Our target is molybdopterin oxidoreductase, possibly just one domain of it.

Target sequence: MKVYRFTCIVCPLGCSIEVKVENGKIVDVTGHTCPRGQEWAIEEVTSPKRIVMSVVPVEGGALPTVSVKTAEPVPKDKIPKLMRFLAGLKLKAPIEIGRVVAEWEGIKIVATRGA

Starting binder sequence: GRKSFKEQFAELKQEVAEQEAEAADKLTEEGREKFRDLLDTLDAAEKNFSDAWPNAFENGEVGEEDEDGVKLMKWFTTEARNEAAAILKKYPKS

The predicted pose of the binder on its target:
């Protein structure tokens, strides 16, 4: 049996939610005060996704790097490969804030500030 | 022993924050903003490393699946230090 613990972000109460998993199945969810917190915690266990952010080398800019992020949340199990892809990028200034600077497996990578 | 990624991030963030604090009165507002942006990026990337390699992050345990994480942690640390050094050089008050 595995226990996941979260601080719920759905509402200002910040419930401490526990999700118990046995044999690959959710067997209990406790600590929530509303159905939305329960649903959020279940999704977090079954399909975790994250925004990925990094710095990437840039040539010809005022500074040696530019910060970037994924334009959408990325499945947690893809993050290591995505981070390897980001580490291989070399960008060229100028770069406007919000510009798509790369794409990886359909996931757009955008600059979070100008370079 | 091997430092966890969590410890490495704590050291990197402290180093960058100390550089910012020591230079605060000697940097332009843009330079101070660049330091703040860098510190924010370090916080976000720390979460990404924690998600990607939880054992290496929390306790320094490194298996075969964590080998790329070790290389990327070293690369990221190098890039972050280069950025901090460049801010100090390029944004001094006249």
């Amino acid at each position: 049996m595995k226990v996941y613990r979260f601080t719920c972000i759905v509402c200002p109460l910040g419930c401490s939610i526990e999700v118990k998993v046995e044999n690959g199945k959710i067997v209990d969810v406790t600590g929530h005060t509303c159905p939305r917190g329960q649903e959020w915690a279940i999704e977090e266990v079954t399909s975790p996704k994250r925004i990925v952010m990094s710095v990437v080398p840039v040539e010809g800019g005022a500074l040696p790097t530019v910060s970037v992020k994924t334009a959408e949340p990325v499945p947690k199990d893809k993050i290591p490969k995505l981070m390897r892809f980001l580490a291989g990028l070399k960008l060229k200034a100028p770069i406007e804030i919000g510009r798509v600077v790369a794409e990886w497996e359909g996931i757009k990578i955008v600059a979070t500030r100008g370079a | 022993g091997r430092k966890s990624f969590k410890e490495q991030f704590a050291e990197l963030k402290q180093e960058v924050a100390e550089q910012e604090a020591e230079a605060a009165d000697k940097l332009t507002e843009e330079g101070r903003e660049k330091f703040r942006d860098l510190l924010d990026t370090l916080d976000a990337a720390e979460k990404n490393f924690s998600d990607a390699w939880p054992n290496a992050f929390e306790n320094g345990e490194v298996g075969e699946e964590d080998e790329d994480g070790v290389k990327l942690m070293k690369w990221f640390t190098t890039e972050a230090r280069n950025e901090a050094a460049a801010i100090l050089k390029k944004y001094p008050k006249s």

Every structure I describe, and every gain, loss or tie, is a computational estimate rather than a measurement.

## Step 1: A86S

Introduced into the starting binder, our first reference, A86S was a large setback for predicted binding. A86, in the binder's fourth helix, had rested against the target's P64. With serine there, no reliable bound structure emerged. My inference is that a hydroxyl sat poorly against the nonpolar proline ring, though serine also favors helices less than alanine does.

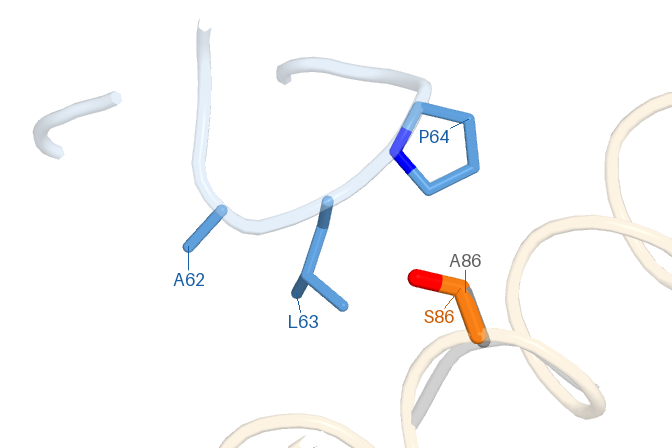
A86S overlaid on the reference pose near target A62, L63 and P64, with the old side chain gray, the new one orange and target residues blue. Throughout, dashed lines are the polar contacts of just the one model drawn; only those that persist from model to model count as bonds in the text.

## Step 2: L72K

With L72K in place, the binder was predicted to underperform the reference badly. Also in the fourth helix, L72 had packed against M83 and R84 on a target helix. The lysine variant could not be placed with confidence. We had probably lost a hydrophobic contact while bringing a positive charge close to an arginine.

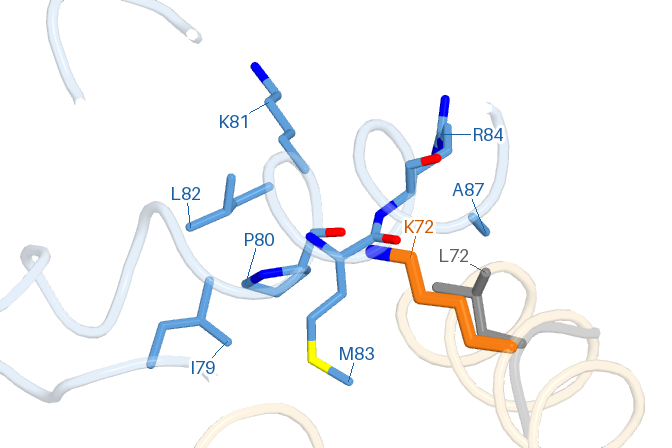
L72K overlaid on the reference pose, with target residues including M83, R84 and A87.

## Step 3: F49I/A52I

The F49I/A52I change seemed, in the prediction, to hurt a great deal. In the binder's second helix, F49 had touched target M83, while A52 lay against target I79 and P80. The variant had no dependable pose. Isoleucine might have crowded the alanine's space or poorly replaced the flat ring, but this step could not separate the two.

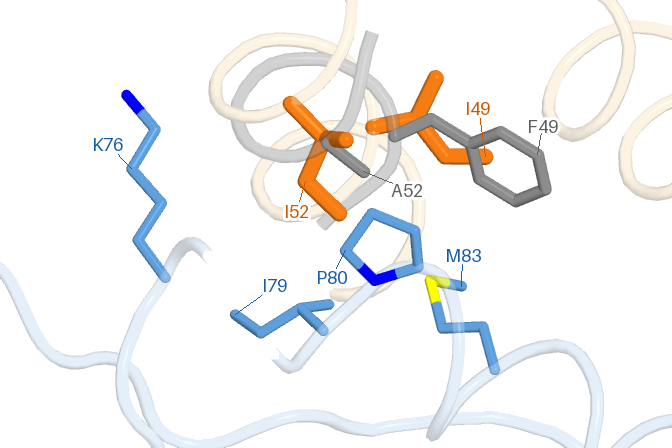
F49I/A52I with target K76, I79, P80 and M83.

## Step 4: D68S/I87M

The predicted interaction between the target and the D68S/I87M variant was essentially unaffected, so we kept the reference. Both positions lie in the fourth helix. D68 had formed a salt bridge with target R84, whereas serine only grazed R84 and A87. I87 had packed against target L63, and methionine found no lasting partner.

But the binder also shifted. Its N48 gained a hydrogen bond to target R50 and contact with I79, and its A52 reached target M83, while its K34, T41 and A44 lost packing contacts. Those gains may have offset the losses.

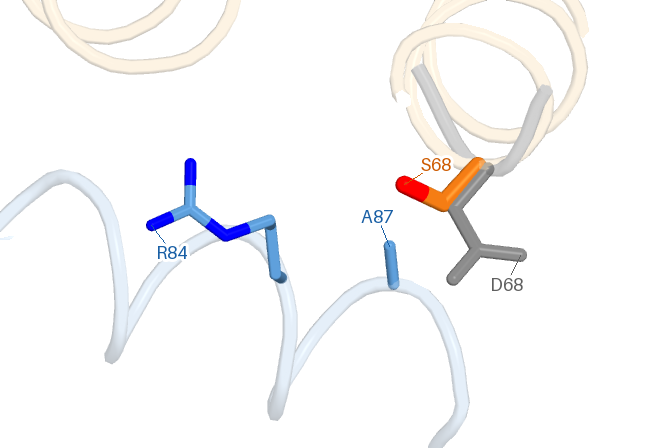
D68S near target R84 and A87, with the old binder overlaid on the new pose.

## Step 5: D37H/E83K

Against the target, the D37H/E83K variant was predicted to perform far worse than the reference. D37, in the second helix, had only brushed target R113. E83, in the fourth, had salt-bridged to that arginine, hydrogen-bonded to the side chain and backbone of target T65, and packed against L63. No convincing complex remained. Reversing a charge beside R113 is my main suspect, although the histidine may have contributed.

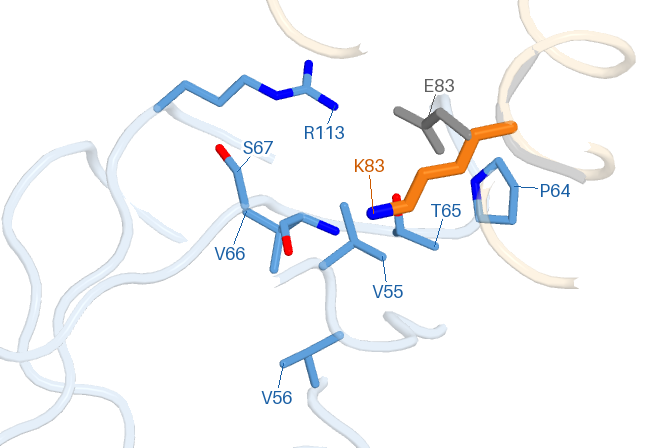
E83K overlaid on the reference pose, with target residues including T65 and R113.

## Step 6: K47Q

When we put K47Q into the binder, predicted affinity for the target rose, and this variant became the reference. K47, in the second helix, had made no persistent target contact, and glutamine only just reached target R50. So little contact hardly explains the gain. Perhaps removing a positive charge near that arginine eased some repulsion.

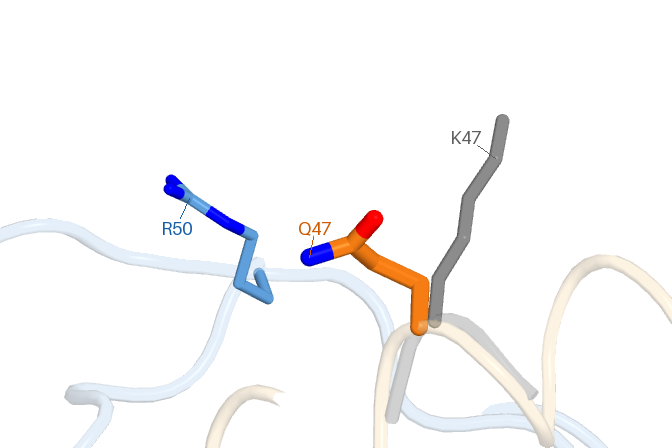
K47Q beside target R50.

## Step 7: D40E/D68E

Introduced into the K47Q binder, D40E/D68E was an improvement for predicted binding, and we carried both replacements into the new reference. Position 40, in the second helix, had no stable target contact before or after. At 68, glutamate kept aspartate's packing and salt bridge with target R84. Elsewhere, binder W75 picked up target V56 and binder E79 picked up P57, while binder E83 lost its packing on L63.

Glutamate reaches farther than aspartate and suits helices better. Either property could have mattered, and we cannot credit one replacement alone.

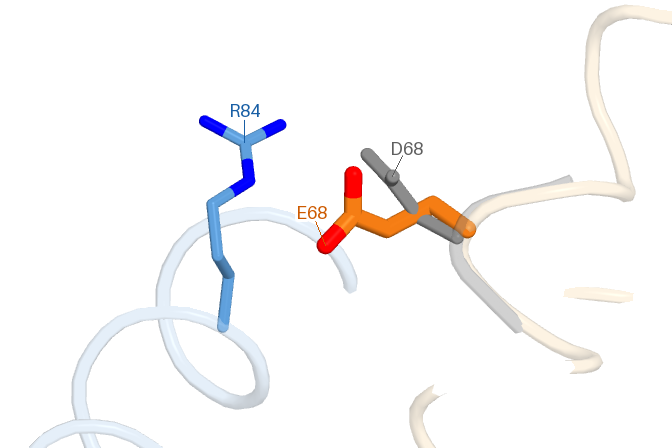
D68E beside target R84.

## Step 8: T41W/N48W

With T41W/N48W in place, the binder fell far below the reference in the prediction. Both sit in the second helix, where T41 had packed against target S54. N48 had hydrogen-bonded to the backbone of target I51 and M53 while nestling against V52 and M83. The variant gave no trustworthy pose. Tryptophan may have been too bulky at either site, and it cannot reproduce asparagine's amide.

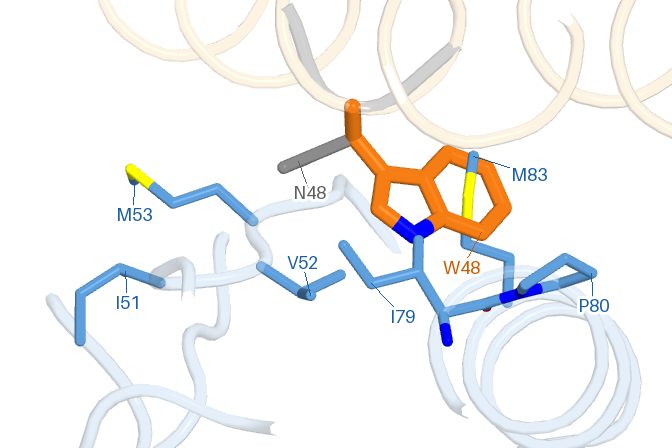
N48W overlaid on the reference pose, with target residues including I51, V52, M53 and M83.

## Step 9: N48F

The N48F change seemed to hurt predicted binding severely. Again the binder could not be confidently placed, and this time position 48 alone was responsible. You might expect phenylalanine to suit target V52 and M83, but its ring cannot hydrogen-bond to the backbone of I51 and M53. I infer that this spot needed a compact polar group.

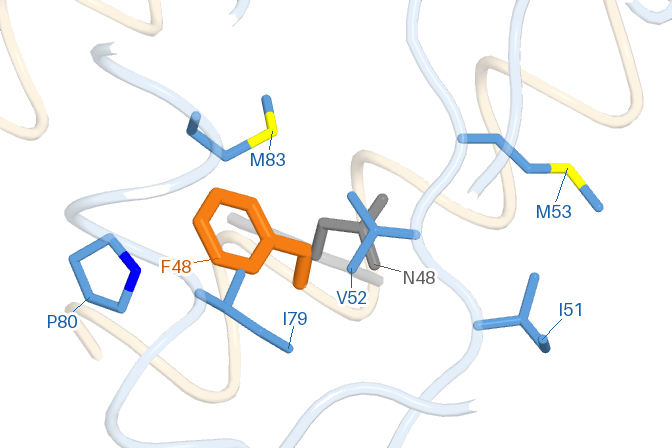
N48F among target residues including I51, V52, M53 and M83.

## Step 10: F49I

The modelled interaction between the target and the F49I variant suffered, though less than with the pair in step 3. Isoleucine still touched target M83, as phenylalanine had. Around it, binder W53 lost target M83 and binder L72 lost R84, while binder A52 gained I79. The aromatic ring may have been supporting the surrounding packing in a way that a smaller, branched side chain could not.

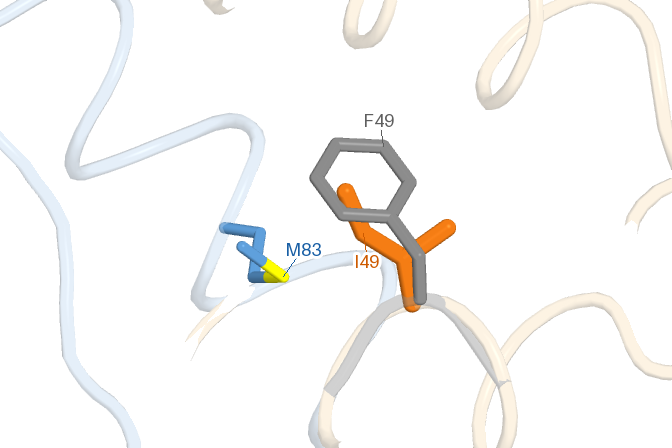
F49I beside target M83.

## Step 11: E68S

Against the target, the E68S variant was computed to perform worse than the reference. Serine hydrogen-bonded to target R84 but gave up glutamate's salt bridge and packing. Binder W75, E79 and E83 also lost packing against target V56, P57 and T65, respectively.

Remember that serine here had been tolerated in step 4, alongside I87M and in a shifted pose. The acid's value therefore seemed to depend on how the rest of the binder sat.

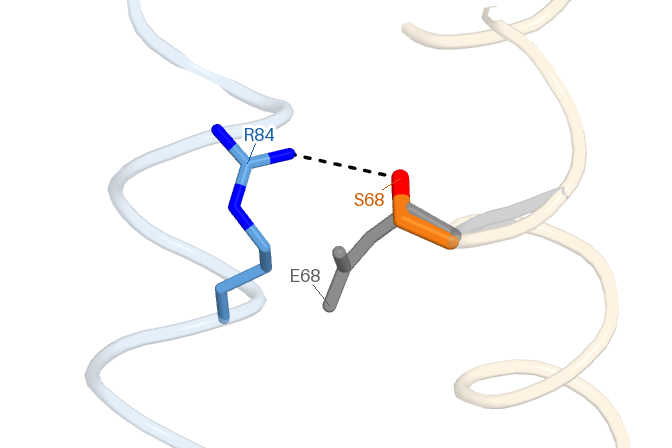
E68S beside target R84.

## Step 12: N48E

When we put N48E into the binder, predicted affinity fell sharply. Glutamate kept the packing against target V52 and M83 and the hydrogen bond to the M53 backbone, but the bond to the I51 backbone disappeared. Binder W75 also lost target V56. An amide can both donate and accept hydrogen bonds, whereas a carboxylate only accepts. That difference, plus a charge among nonpolar neighbors, plausibly explains the drop.

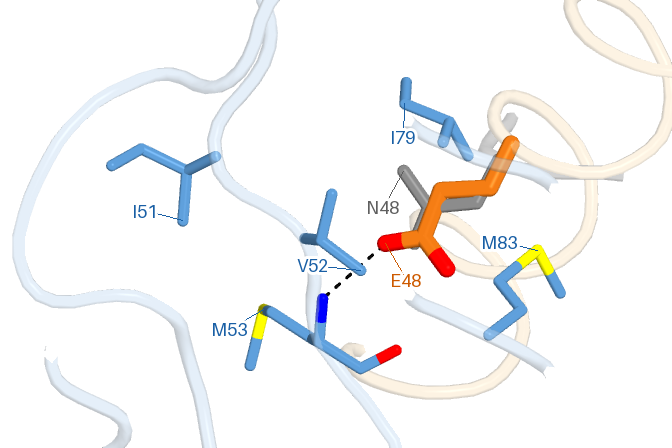
N48E among target residues including I51, V52, M53 and M83.

## Step 13: E79D

Introduced into the reference, E79D was a setback for predicted binding. E79, in the fourth helix, had lain against target P57. The shorter aspartate touched T65 instead, and binder E83 regained target L63. Since the charge was unchanged, the likelier causes were lost reach toward the proline or a less stable helix.

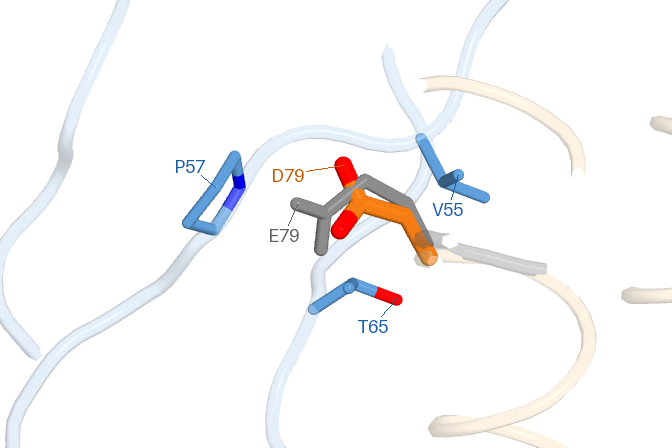
E79D with target V55, P57 and T65.

## Step 14: F49Q

With F49Q in place, the binder was predicted to trail the reference by a wide margin. Phenylalanine's contact with target M83 gave way to a complex too uncertain to interpret. Hydrophobic isoleucine had cost less than polar glutamine did, which suggests that this position needed a nonpolar surface and did best with the larger ring.

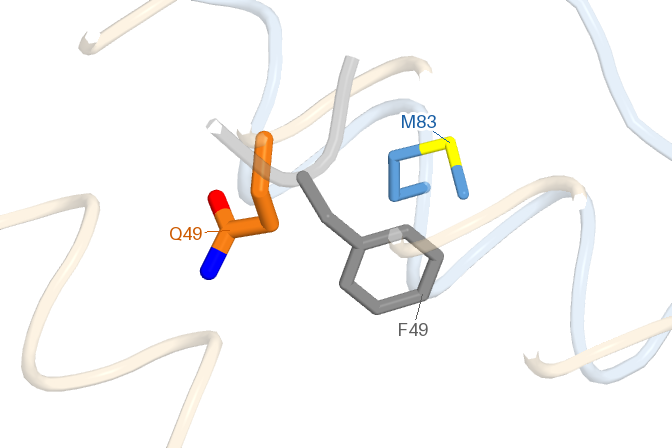
F49Q beside target M83.

## Step 15: I87T

The I87T change seemed to do nothing much to predicted binding, and we did not carry it forward. Isoleucine had packed against target L63, which threonine only skimmed. Together with the tie in step 4, this suggested that close packing from position 87 was dispensable, perhaps because binder K34 and Y91 also covered that leucine.

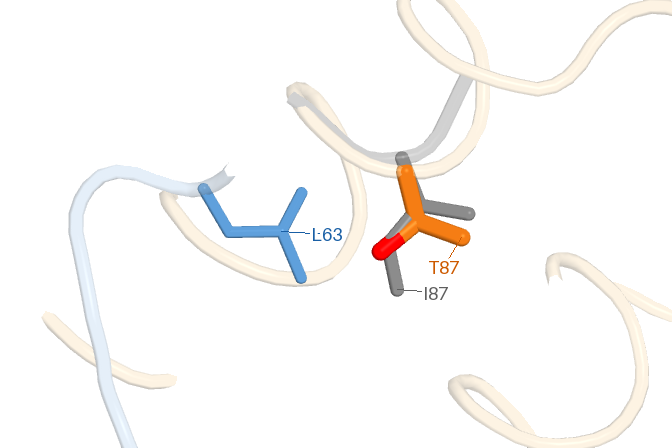
I87T beside target L63.

## Step 16: L72Y/E83L

The predicted interaction between the target and the L72Y/E83L variant suffered heavily. Tyrosine kept leucine's contact with target M83, exchanged R84 for A87, and hydrogen-bonded to S54. At binder position 83, leucine packed against target L63 but gave up glutamate's hydrogen bond and packing with T65 and its salt bridge to R113.

Binder K34 and D37 formed new hydrogen bonds, while binder W75 and E79 lost target V56 and P57. The new contacts apparently could not compensate, though we cannot say which replacement cost more.

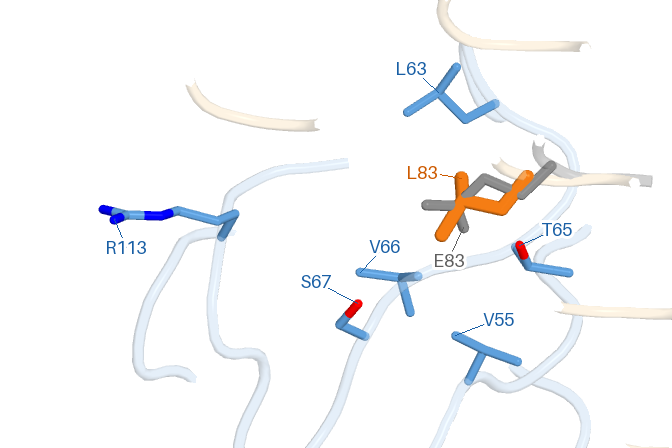
E83L with target residues including L63, T65 and R113.

## Step 17: D51N

Against the target, the D51N variant was predicted to perform worse than the reference. D51, in the second helix, had packed against and salt-bridged to target R50 and K76. Asparagine kept only the packing against K76. Binder N48 also lost its bond to the target's I51 backbone and its contact with V52.

Farther away, binder D37 gained a salt bridge to target R113, binder W75 traded V56 for P57, and binder E83 regained L63. Because asparagine is nearly aspartate's shape, the missing charge was the likely cause.

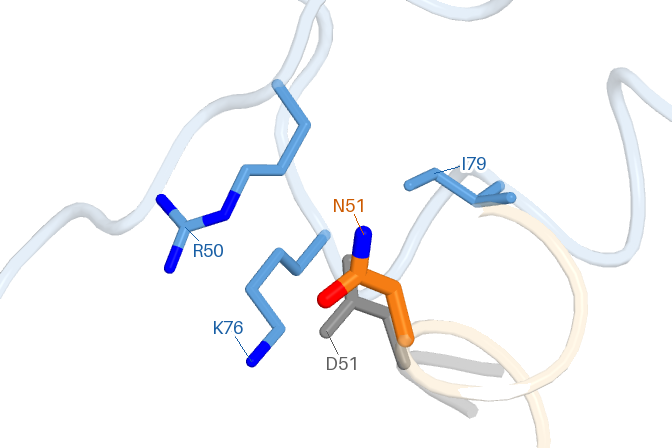
D51N with target R50, K76 and I79.

## What this target wants

The best design was the reference from step 7, carrying D40E/K47Q/D68E. It had a confidently modelled interface and was predicted to bind far better than the starting binder.

Final binder sequence: GRKSFKEQFAELKQEVAEQEAEAADKLTEEGREKFRDLLETLDAAEQNFSDAWPNAFENGEVGEEDEEGVKLMKWFTTEARNEAAAILKKYPKS

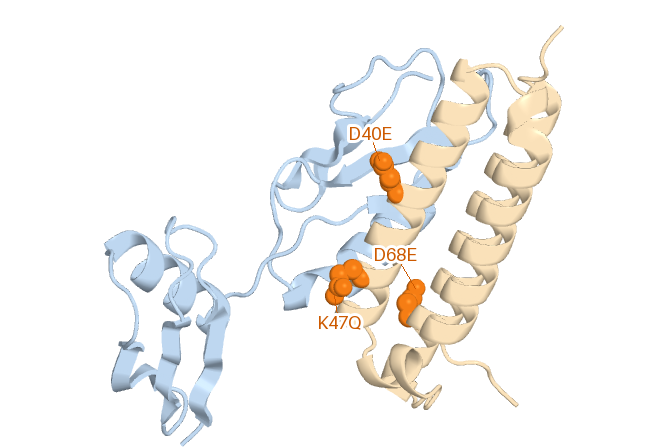
The final complex, with the target pale blue, the binder pale orange and the side chains that differ from the start shown as orange spheres.

So what did the predictions favor? Around target M83, they favored hydrophobic packing, with phenylalanine at binder position 49 and leucine at 72. Beside these, they favored asparagine at 48, whose amide bonded to the target's I51 and M53 backbone. Binder A86 suited target P64, and A52 lay against P80, although it was never changed alone. Binder W53, W75 and F76 added aromatic contacts that went untested.

The target's basic residues were best met by acids: binder D51 for R50 and K76, E68 for R84, and E83 for R113, with the caveat that E83 was only changed in pairs. Glutamate beat aspartate at binder position 79, glutamine beat lysine at 47, and position 87 was forgiving.

The predictions argued against rings or an acid at binder position 48, glutamine or isoleucine at 49, serine at 86, and neutralizing 51. They also suggested keeping positive charges away from the target's arginines.